Antibody variants against an actinomycete acyl carrier protein

The surface this antibody Fv covered on the actinomycete acyl carrier protein was mostly helical: an acidic stretch and adjoining loop on one side, a glutamine in the middle, and hydrophobic side chains bordered by arginines on the other. All structures and outcomes here were computed predictions, not measurements.

Target sequence: MSTEVVVEVVAQLLDVDEEELTAQRPLAAIAGWDSVNSLRVLVYLERELNVSLDYERFVAAQTVGDLAAITADAQRAGARP

Starting antibody: VH: QVQLQQSGPRLVRPSQTLSLTCAISGDSISSSNIAWSWIRQSPSRGLEWLGRTKVGSRPRNYYAVSVKSRITVNPDTSRNQFTLQLNSVTPEDTALYYCARAPIRPSKGLAIDYWGQGTLVTVSS VL: QSALTQPASVSGSPGQSITISCTGTSSDIGLFEFLSWYQQHPDKAPKVLLYDVSKRPSGVSSRFSGSKSGNTASLTISGLQAEDQADYHCSSYRLPSGYVFGGGTKLTVL

The two are predicted to dock like this:
């Protein structure tokens, strides 16, 4: 669920193939990944998933897997009553 | 050339399930980076995206929050078509229903590029 | 209440230019370029006029142009013709999956 959404958002925003976005893929290696587009990814994930992402972890993220973990943790927390 | 041909009943009773089919010609439902959607139109709500299916290498469905508890969109790769099922309908579900095709890559454009002909579905006793 | 706000109606005379506005949020319009316009004649399905704010698909007249400023996108139709009388819808793609639409604008050619 959360991994697939993260991959789809990154792939569509940066216009890259989803198959390139394995968990180990360094974010810095993705064409178009920069400070502006990383903030766009954050804004879109928070809006589309109706969650607040841990900003400190987001800024420190180095791989696609890191983003997926941050997102999964936020969705689990948001599911609480 | 891509064509989307819709079929299904035009009259559905309240509390029943609305079912529509969209047959695809000139493209494959399994095409990579393409999503297949249902959209409806009513005088009170205008155009309203309902949900989509994507088959390809990373299959996934998404649904609009407003109908998420009642909607299913199913691909049928063997028949090159996809269906809409909307459960527990009320008269507020009366609308003109469209199936639609759109790329999901910015380099191809993120607009709906092909629409079915539309099916007016009335929900009434 | 549509996520995108359009005027309900606009009118113009043949040969004039008109502009239809579409106002939304920064996440739907201001920050991203995933805005489209559709033309819909009576009893017909919508047809895409513009995508990515201002790009025209093959076969769409150059009389149709698009722009945005801040959180407002605009469709401009120059050299207005009788056949331009139709409904016009703006739409924003919400990654990764869906669309939101404006309420639509009825264009009358007088």
């Amino acid at each position: 669920m959360s991994t697939e959404v993260v991959v789809e958002v990154v792939a569509q925003l940066l216009d890259v193939d989803e198959e390139e976005l394995t968990a180990q893929r360094p974010l810095a290696a993705i064409a178009g990944w920069d400070s502006v587009n990383s903030l766009r990814v954050l804004v879109y994930l928070e809006r589309e998933l109706n969650v607040s992402l841990d900003y400190e972890r987001f800024v420190a993220a180095q791989t696609v897997g890191d983003l997926a973990a941050i997102t999964a943790d936020a969705q689990r927390a948001g599911a609480r009553p | 050339q891509v064509q989307l041909q819709q079929s299904g009943p035009r009259l559905v009773r309240p509390s029943q399930t609305l079912s529509l089919t969209c047959a695809i010609s000139g493209d494959s439902i399994s095409s990579s980076n393409i999503a297949w959607s249902w959209i409806r139109q009513s005088p009170s709500r205008g155009l309203e995206w309902l949900g989509r299916t994507k088959v390809g290498s990373r299959p996934r469905n998404y649904y609009a929050v407003s109908v998420k508890s009642r909607i299913t969109v199913n691909p049928d790769t063997s028949r090159n078509q996809f269906t809409l099922q909307l459960n527990s309908v009320t008269p507020e579900d009366t609308a003109l229903y469209y199936c639609a095709r759109a790329p999901i890559r910015p380099s191809k454009g993120l607009a709906i590029d092909y629409w079915g002909q539309g099916t007016l579905v009335t929900v009434s006793s | 209440q549509s996520a995108l706000t359009q005027p309900a109606s606009v009118s113009g005379s043949p040969g004039q230019s008109i502009t239809i506005s579409c106002t939304g949020t920064s996440s739907d319009i201001g920050l991203f370029e995933f805005l489209s316009w559709y033309q819909q004649h009576p009893d017909k399905a919508p047809k895409v006029l513009l995508y990515d704010v201002s790009k025209r698909p093959s076969g769409v007249s150059s009389r149709f142009s698009g722009s945005k400023s801040g959180n407002t996108a605009s469709l401009t139709i120059s050299g207005l013709q009788a056949e331009d009388q139709a409904d016009y819808h703006c739409s924003s793609y919400r990654l990764p999956s869906g669309y939101v639409f404006g309420g639509g604008t009825k264009l009358t050619v007088l």

H: and L: mark the antibody's heavy and light chains, each numbered sequentially, and unprefixed residues belong to the target. Initially, CDR-H2 faced Glu4, Glu8 and Glu18, CDR-H3 reached the loop around Asp15, and the light chain covered Leu13, Arg40, Tyr44 and Arg47. This antibody was the first running best.

The predicted effect of L:p.Arg94Asp with L:p.Leu95Asp was reduced target engagement relative to the running best. In CDR-L3, L:Arg94 had rested against Arg47 despite their shared charge, while L:Leu95 had nestled among Val9, Gln12, Leu13 and Tyr44. The variant could not be placed reliably. Putting a carboxylate into that largely hydrophobic patch may have cost more than relieving the repulsion could repay.

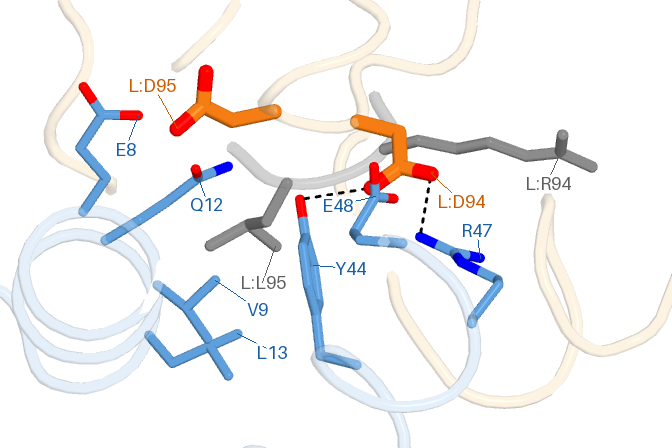
L:p.Arg94Asp and L:p.Leu95Asp near Gln12, Leu13, Tyr44 and Arg47, with old side chains gray, new ones orange and target residues blue. Each close-up shows one of several predicted models, with close polar atoms joined by dashes; the text counts only contacts that most of the models share.

For H:p.Lys54Arg with H:p.Arg58Ser, the computed verdict was that binding worsened. In CDR-H2, H:Lys54 had formed salt bridges with Glu8 and Glu18, and H:Arg58 with Glu4 and Glu18. Serine cannot supply such bridges, which may have mattered in this background, but no dependable pose emerged to show the new contacts.

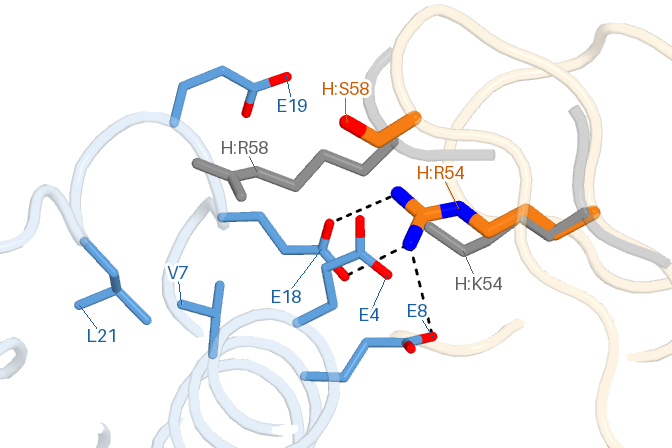
H:p.Lys54Arg and H:p.Arg58Ser near Glu4, Glu8 and Glu18.

With H:p.Lys54Thr and H:p.Arg58Ser in place, predicted binding was weaker than for the running best. This design exchanged two long cationic side chains for short neutral ones opposite the glutamates. Lost charge pairing was a plausible cause, although the binding geometry remained uncertain.

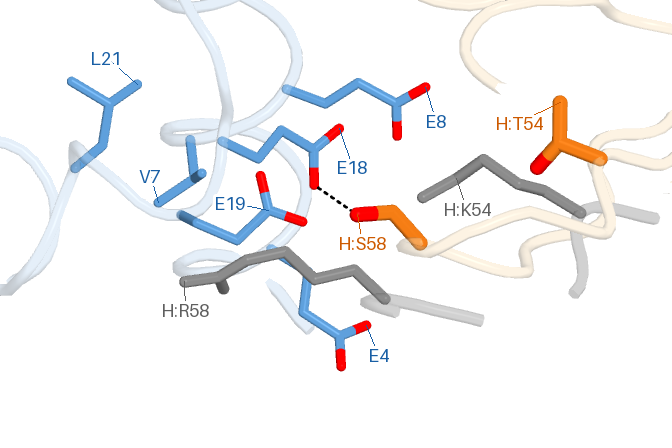
H:p.Lys54Thr and H:p.Arg58Ser near Glu4, Glu8 and Glu18.

The design carrying H:p.Arg105Met and L:p.Tyr93Thr seemingly had about the same predicted affinity as the running best. In CDR-H3, methionine gave up the arginine's salt bridges to Asp15 and Asp17 and lay against Gln12 and Asp15. In CDR-L3, threonine lost the tyrosine's hydrogen bonds to Gln12 and Tyr44. New packing of H:Ile104 against Gln12 and L:Phe34 against Tyr44 may have compensated. Neither mutation was kept.

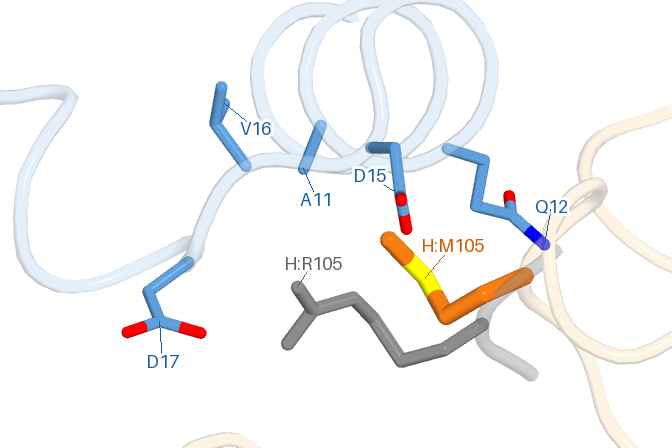
H:p.Arg105Met beside Gln12, Asp15 and Asp17.

Once H:p.Lys54Glu was introduced, binding was expected to stay level with the running best. The lysine's bridges to Glu8 and Glu18 vanished, and the glutamate found no lasting partner. H:Arg52 also lost its bridge to Glu8, and H:Ser57 its hydrogen bond to Glu19. The contacts did not explain why so much loss was tolerated. The starting antibody remained the running best.

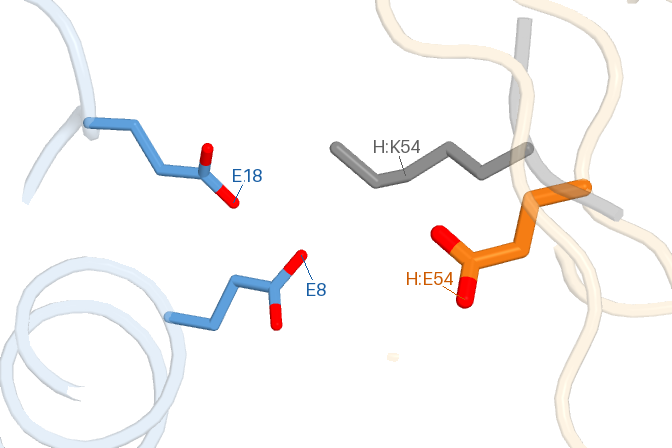
H:p.Lys54Glu opposite Glu8 and Glu18.

The modelled effect of H:p.Lys54Tyr with L:p.Tyr93Gln was reduced engagement. The pair removed a charged partner of Glu8 and Glu18 along with the aromatic ring lying against Gln12. With no trustworthy pose, the damage could not be traced to either mutation.

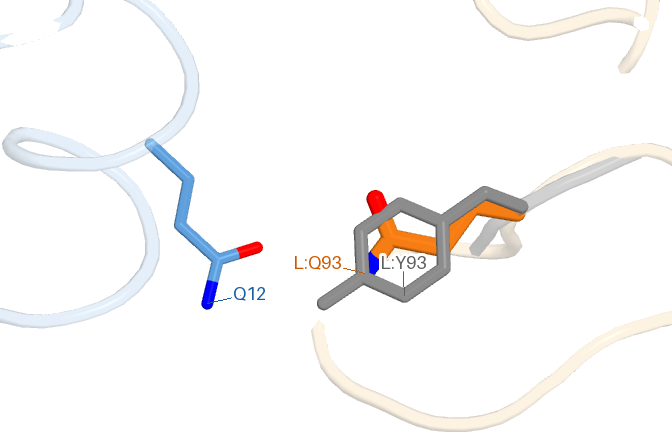
L:p.Tyr93Gln near Gln12, with the variant laid onto the earlier design's pose.

For H:p.Ile104Leu with L:p.Tyr93Pro, the verdict was greatly improved predicted binding. H:Ile104 in CDR-H3 had only grazed Gln12, whereas leucine packed against it. L:Pro93 gave up the tyrosine's hydrogen bonds and scarcely reached Tyr44. Elsewhere, framework residue H:Tyr62 gained packing with Glu48, and L:Leu31 with Leu39 and Arg40. Proline restricts the backbone and may have helped the loops settle more closely, but the two mutations were not separated. Both went forward in the new running best.

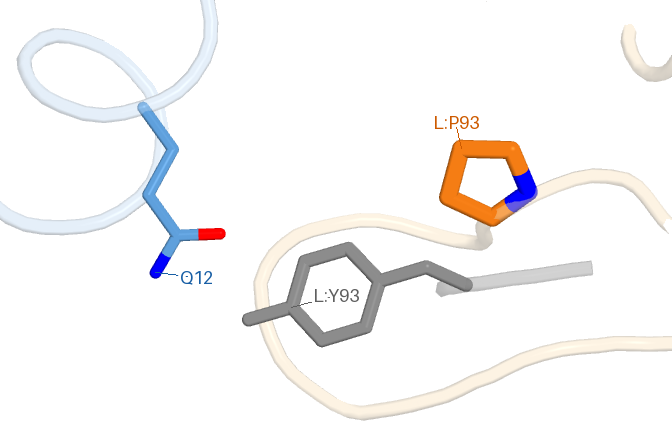
L:p.Tyr93Pro near Gln12.

With H:p.Leu104Tyr in place, modelled binding was far weaker than for the running best. Tyrosine kept the packing against Gln12 and even added a backbone hydrogen bond to it. However, H:Arg60 lost its packing with Glu8, H:Tyr62 with Glu48, and L:Leu31 with Leu39. The bulky ring perhaps gained its local contact at the expense of the wider fit.

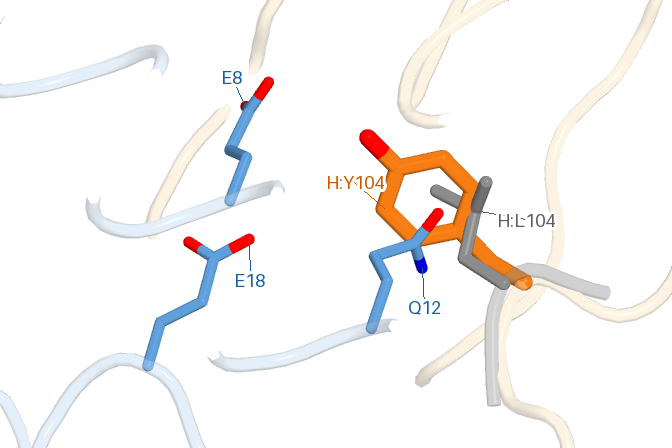
H:p.Leu104Tyr with Glu8, Gln12 and Glu18.

The design combining H:p.Arg52Gly and L:p.Leu95His appeared to have far lower computed affinity than the running best. Glycine removed a CDR-H2 salt bridge to Glu8. Histidine retained the leucine's contact with Gln12 but not those with Leu13 and Tyr44, and H:Leu104 also came off Gln12. Lost charge pairing and lost hydrophobic cover could both have contributed.

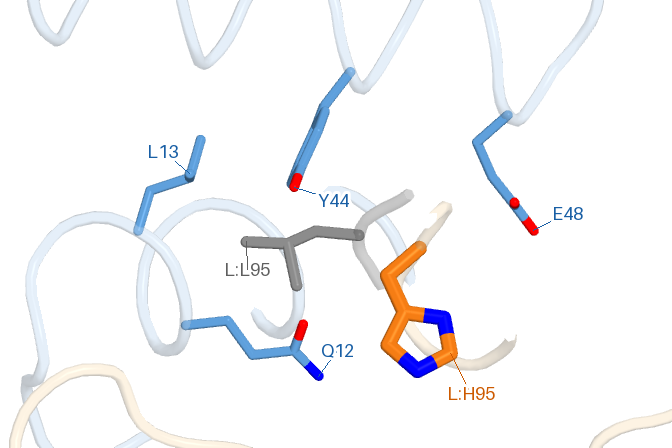
L:p.Leu95His among Gln12, Leu13, Tyr44 and Glu48.

Once H:p.Lys54Arg and H:p.Arg58Ser were made in the current running best, binding was expected to increase. H:Arg54 preserved the bridges to Glu8 and Glu18, while H:Ser58 merely brushed Glu18, with which the arginine had paired. L:Pro96 regained a backbone hydrogen bond to Gln12, though H:Arg105 lost some contact with the target's loop. The same pair had fared worse in the starting antibody, so its value apparently depended on the intervening CDR3 mutations. This design became the running best.

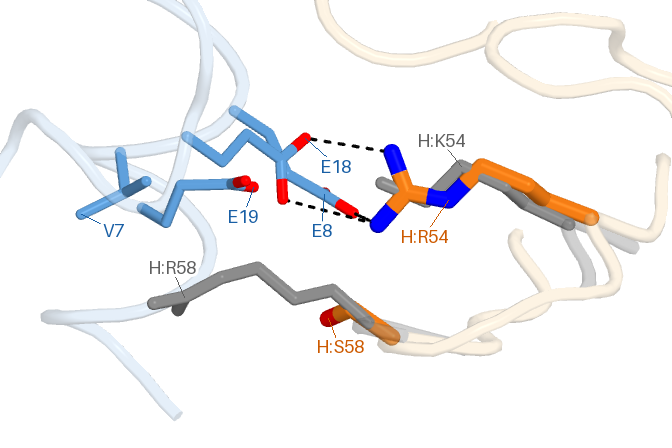
H:p.Lys54Arg and H:p.Arg58Ser near Glu8, Glu18 and Glu19.

The predicted effect of H:p.Arg52Thr was reduced engagement. In the running best, H:Arg52 had only skimmed Gln12, and threonine made no persistent contact. That small change did not account for the result, although the arginine may have contributed through its charge near the acidic helix or by supporting neighbouring loops.

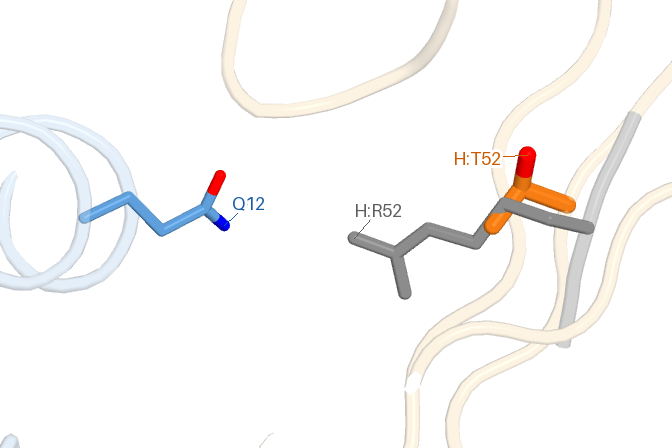
H:p.Arg52Thr near Gln12.

For L:p.Leu31Trp with L:p.Arg94Asp, the computed verdict was much worse binding. L:Leu31 in CDR-L1 had lain against Leu39 and Arg40, with a backbone hydrogen bond to the latter, and L:Arg94 against Arg47. The variant had no well-defined placement. Tryptophan may have been too large, or the arginine's packing more useful than its charge suggested.

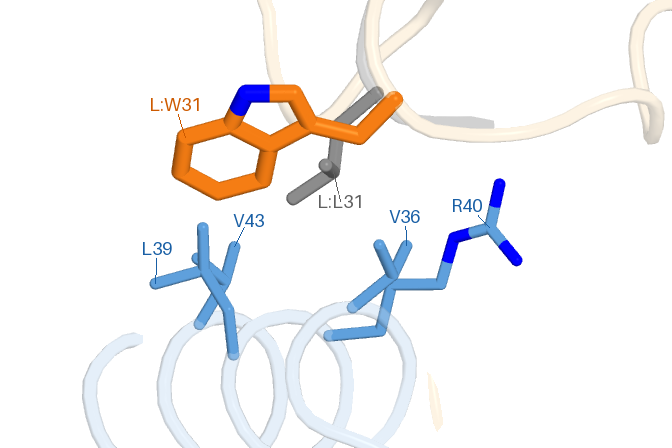
L:p.Leu31Trp near Leu39, Arg40 and Val43, with the variant laid onto the earlier design's pose.

With H:p.Leu104Asn in place, predicted binding was far weaker than for the running best. Leucine had rested on Gln12, and the asparagine variant could not be positioned with confidence. Since tyrosine had also done badly here, the position seemed sensitive to side-chain shape and reach.

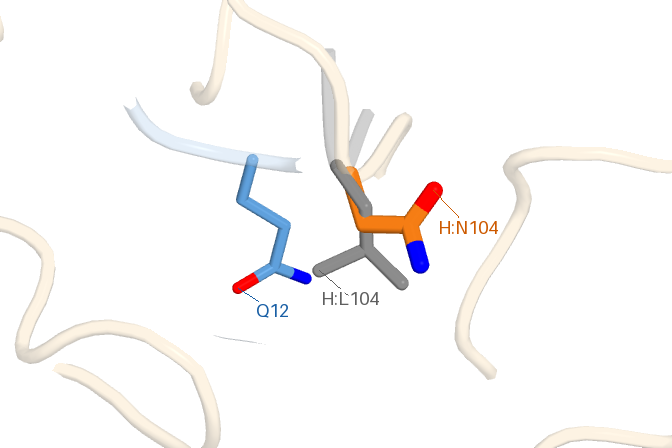
H:p.Leu104Asn beside Gln12.

The L:p.Pro96Leu design seemingly had much lower modelled affinity than the running best. Leucine still touched Glu8, Val9 and Glu48, but the backbone hydrogen bond at this position switched from Gln12 to Glu48, and H:Tyr62 lost its packing with Glu48. This suggested that proline held CDR-L3 in a useful shape that hydrophobicity alone could not reproduce.

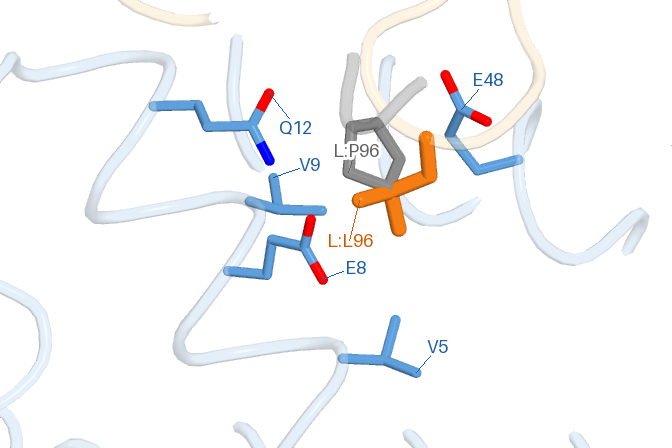
L:p.Pro96Leu among Glu8, Val9, Gln12 and Glu48.

Once L:p.Arg94Leu and L:p.Leu95Arg were introduced, binding was expected to fall sharply. The antibody adopted a different pose. L:Leu94 made a backbone hydrogen bond to Arg47, while L:Arg95 left the leucine's site on Gln12, Leu13 and Tyr44 to pair with Glu46 and the backbone of Leu53. The new polar contacts apparently could not replace the original fit.

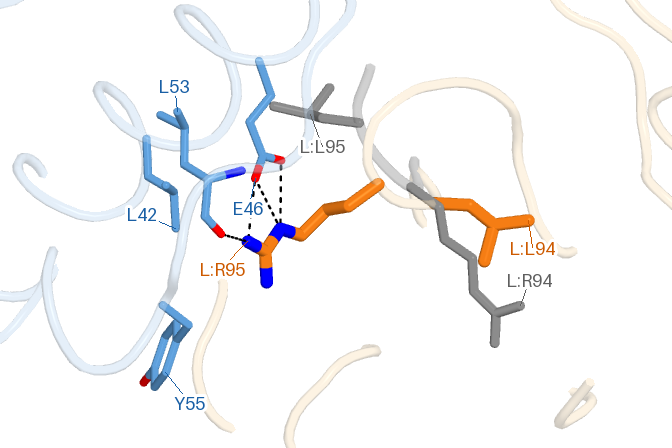
L:p.Arg94Leu and L:p.Leu95Arg near Glu46 and Leu53, with the old binder laid onto the new pose.

The computed effect of H:p.Pro106Phe with L:p.Pro93Gly was greatly reduced engagement. H:Pro106 in CDR-H3 had leaned on Asp15, whereas phenylalanine contacted Leu13 and made a backbone-to-backbone hydrogen bond with Gln12. L:Gly93, like proline, hardly met Tyr44. These contacts did not explain the drop, leaving the ring's bulk or glycine's flexibility as possible causes.

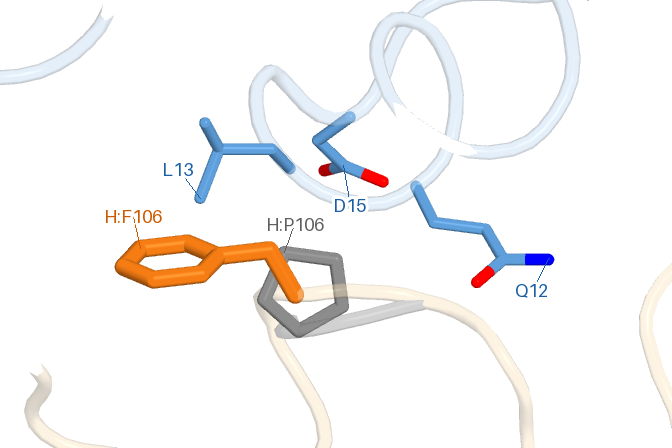
H:p.Pro106Phe beside Gln12, Leu13 and Asp15.

For H:p.Pro106Ala, the verdict was improved predicted binding. Alanine traded the proline's contact with Asp15 for packing against Leu13 and a backbone-to-backbone hydrogen bond with Gln12. Unlike proline, it has an amide hydrogen to donate, which probably enabled that bond, and it lacks phenylalanine's bulk. H:Arg105 also gained a hydrogen bond to the backbone of Ala11, and H:Ser107 settled against Asp15, although H:Arg60 lost its bridge to Glu4. This design became the running best.

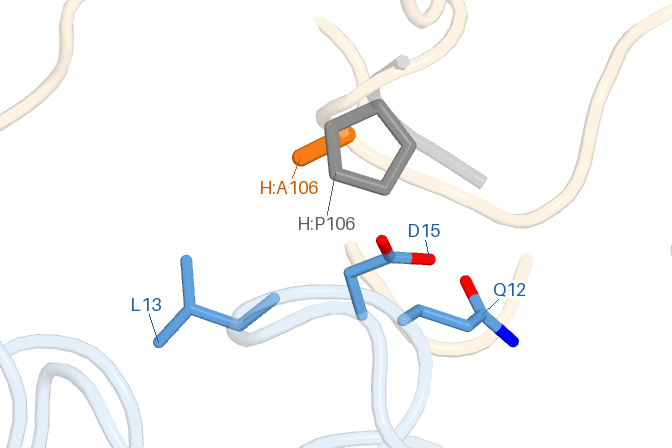
H:p.Pro106Ala beside Gln12, Leu13 and Asp15.

With H:p.Leu104Glu and L:p.Phe32Tyr in place, predicted binding was about the same as for the running best. Glutamate packed against Gln12 as leucine had, so that contact did not seem to require a hydrophobic residue. In CDR-L1, tyrosine kept the packing with Arg40 and Tyr44, lost Val43 and added a hydrogen bond to the backbone of Arg40. The mutations may have been individually neutral or may have offset each other, and neither was kept.

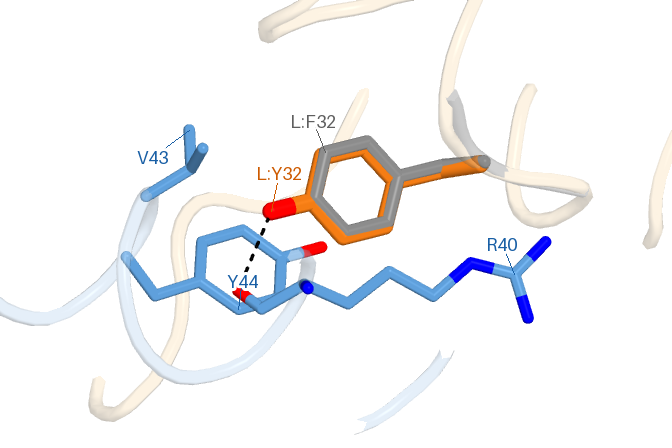
L:p.Phe32Tyr beside Arg40, Val43 and Tyr44.

The best design overall carried H:p.Lys54Arg, H:p.Arg58Ser, H:p.Ile104Leu, H:p.Pro106Ala and L:p.Tyr93Pro. It was predicted to bind far better than the starting antibody, and its interface was modelled with confidence.

Final sequence: VH: QVQLQQSGPRLVRPSQTLSLTCAISGDSISSSNIAWSWIRQSPSRGLEWLGRTRVGSSPRNYYAVSVKSRITVNPDTSRNQFTLQLNSVTPEDTALYYCARAPLRASKGLAIDYWGQGTLVTVSS VL: QSALTQPASVSGSPGQSITISCTGTSSDIGLFEFLSWYQQHPDKAPKVLLYDVSKRPSGVSSRFSGSKSGNTASLTISGLQAEDQADYHCSSPRLPSGYVFGGGTKLTVL

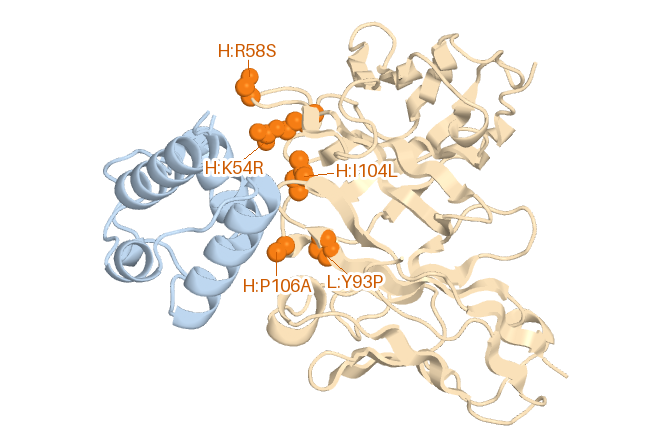
The whole final complex, with the target pale blue, the antibody pale orange and side chains that differ from the start as orange spheres.

The predictions favored a close fit around Gln12, Leu13 and Tyr44. That meant leucine at L:95, proline at L:96, a side chain with leucine's reach at H:104 alongside proline at L:93, and a small residue with a free backbone amide at H:106. Along the helix from Leu39 to Arg47, the favored design used L:Leu31 and an aromatic ring at L:32 for packing, with L:Asp28 pairing with Arg47. On the acidic side, it placed H:Arg52, H:Arg54 and H:Tyr62 at Glu8, with H:Arg54 also reaching Glu18, and H:Arg105 and H:Ser107 at Asp15. Not every salt bridge seemed essential, since designs lacking those from H:54 or H:105 held level with the starting antibody.

The predictions disfavored tyrosine or asparagine at H:104, leucine at L:96 and threonine at H:52. Every design that replaced L:Leu95 with a polar or charged residue, or removed L:Arg94 from beside Arg47, also fared worse, although none of those mutations was made alone. Overall, they favored preserving the fit of the loops across the whole surface over adding any one hydrogen bond or charge pair.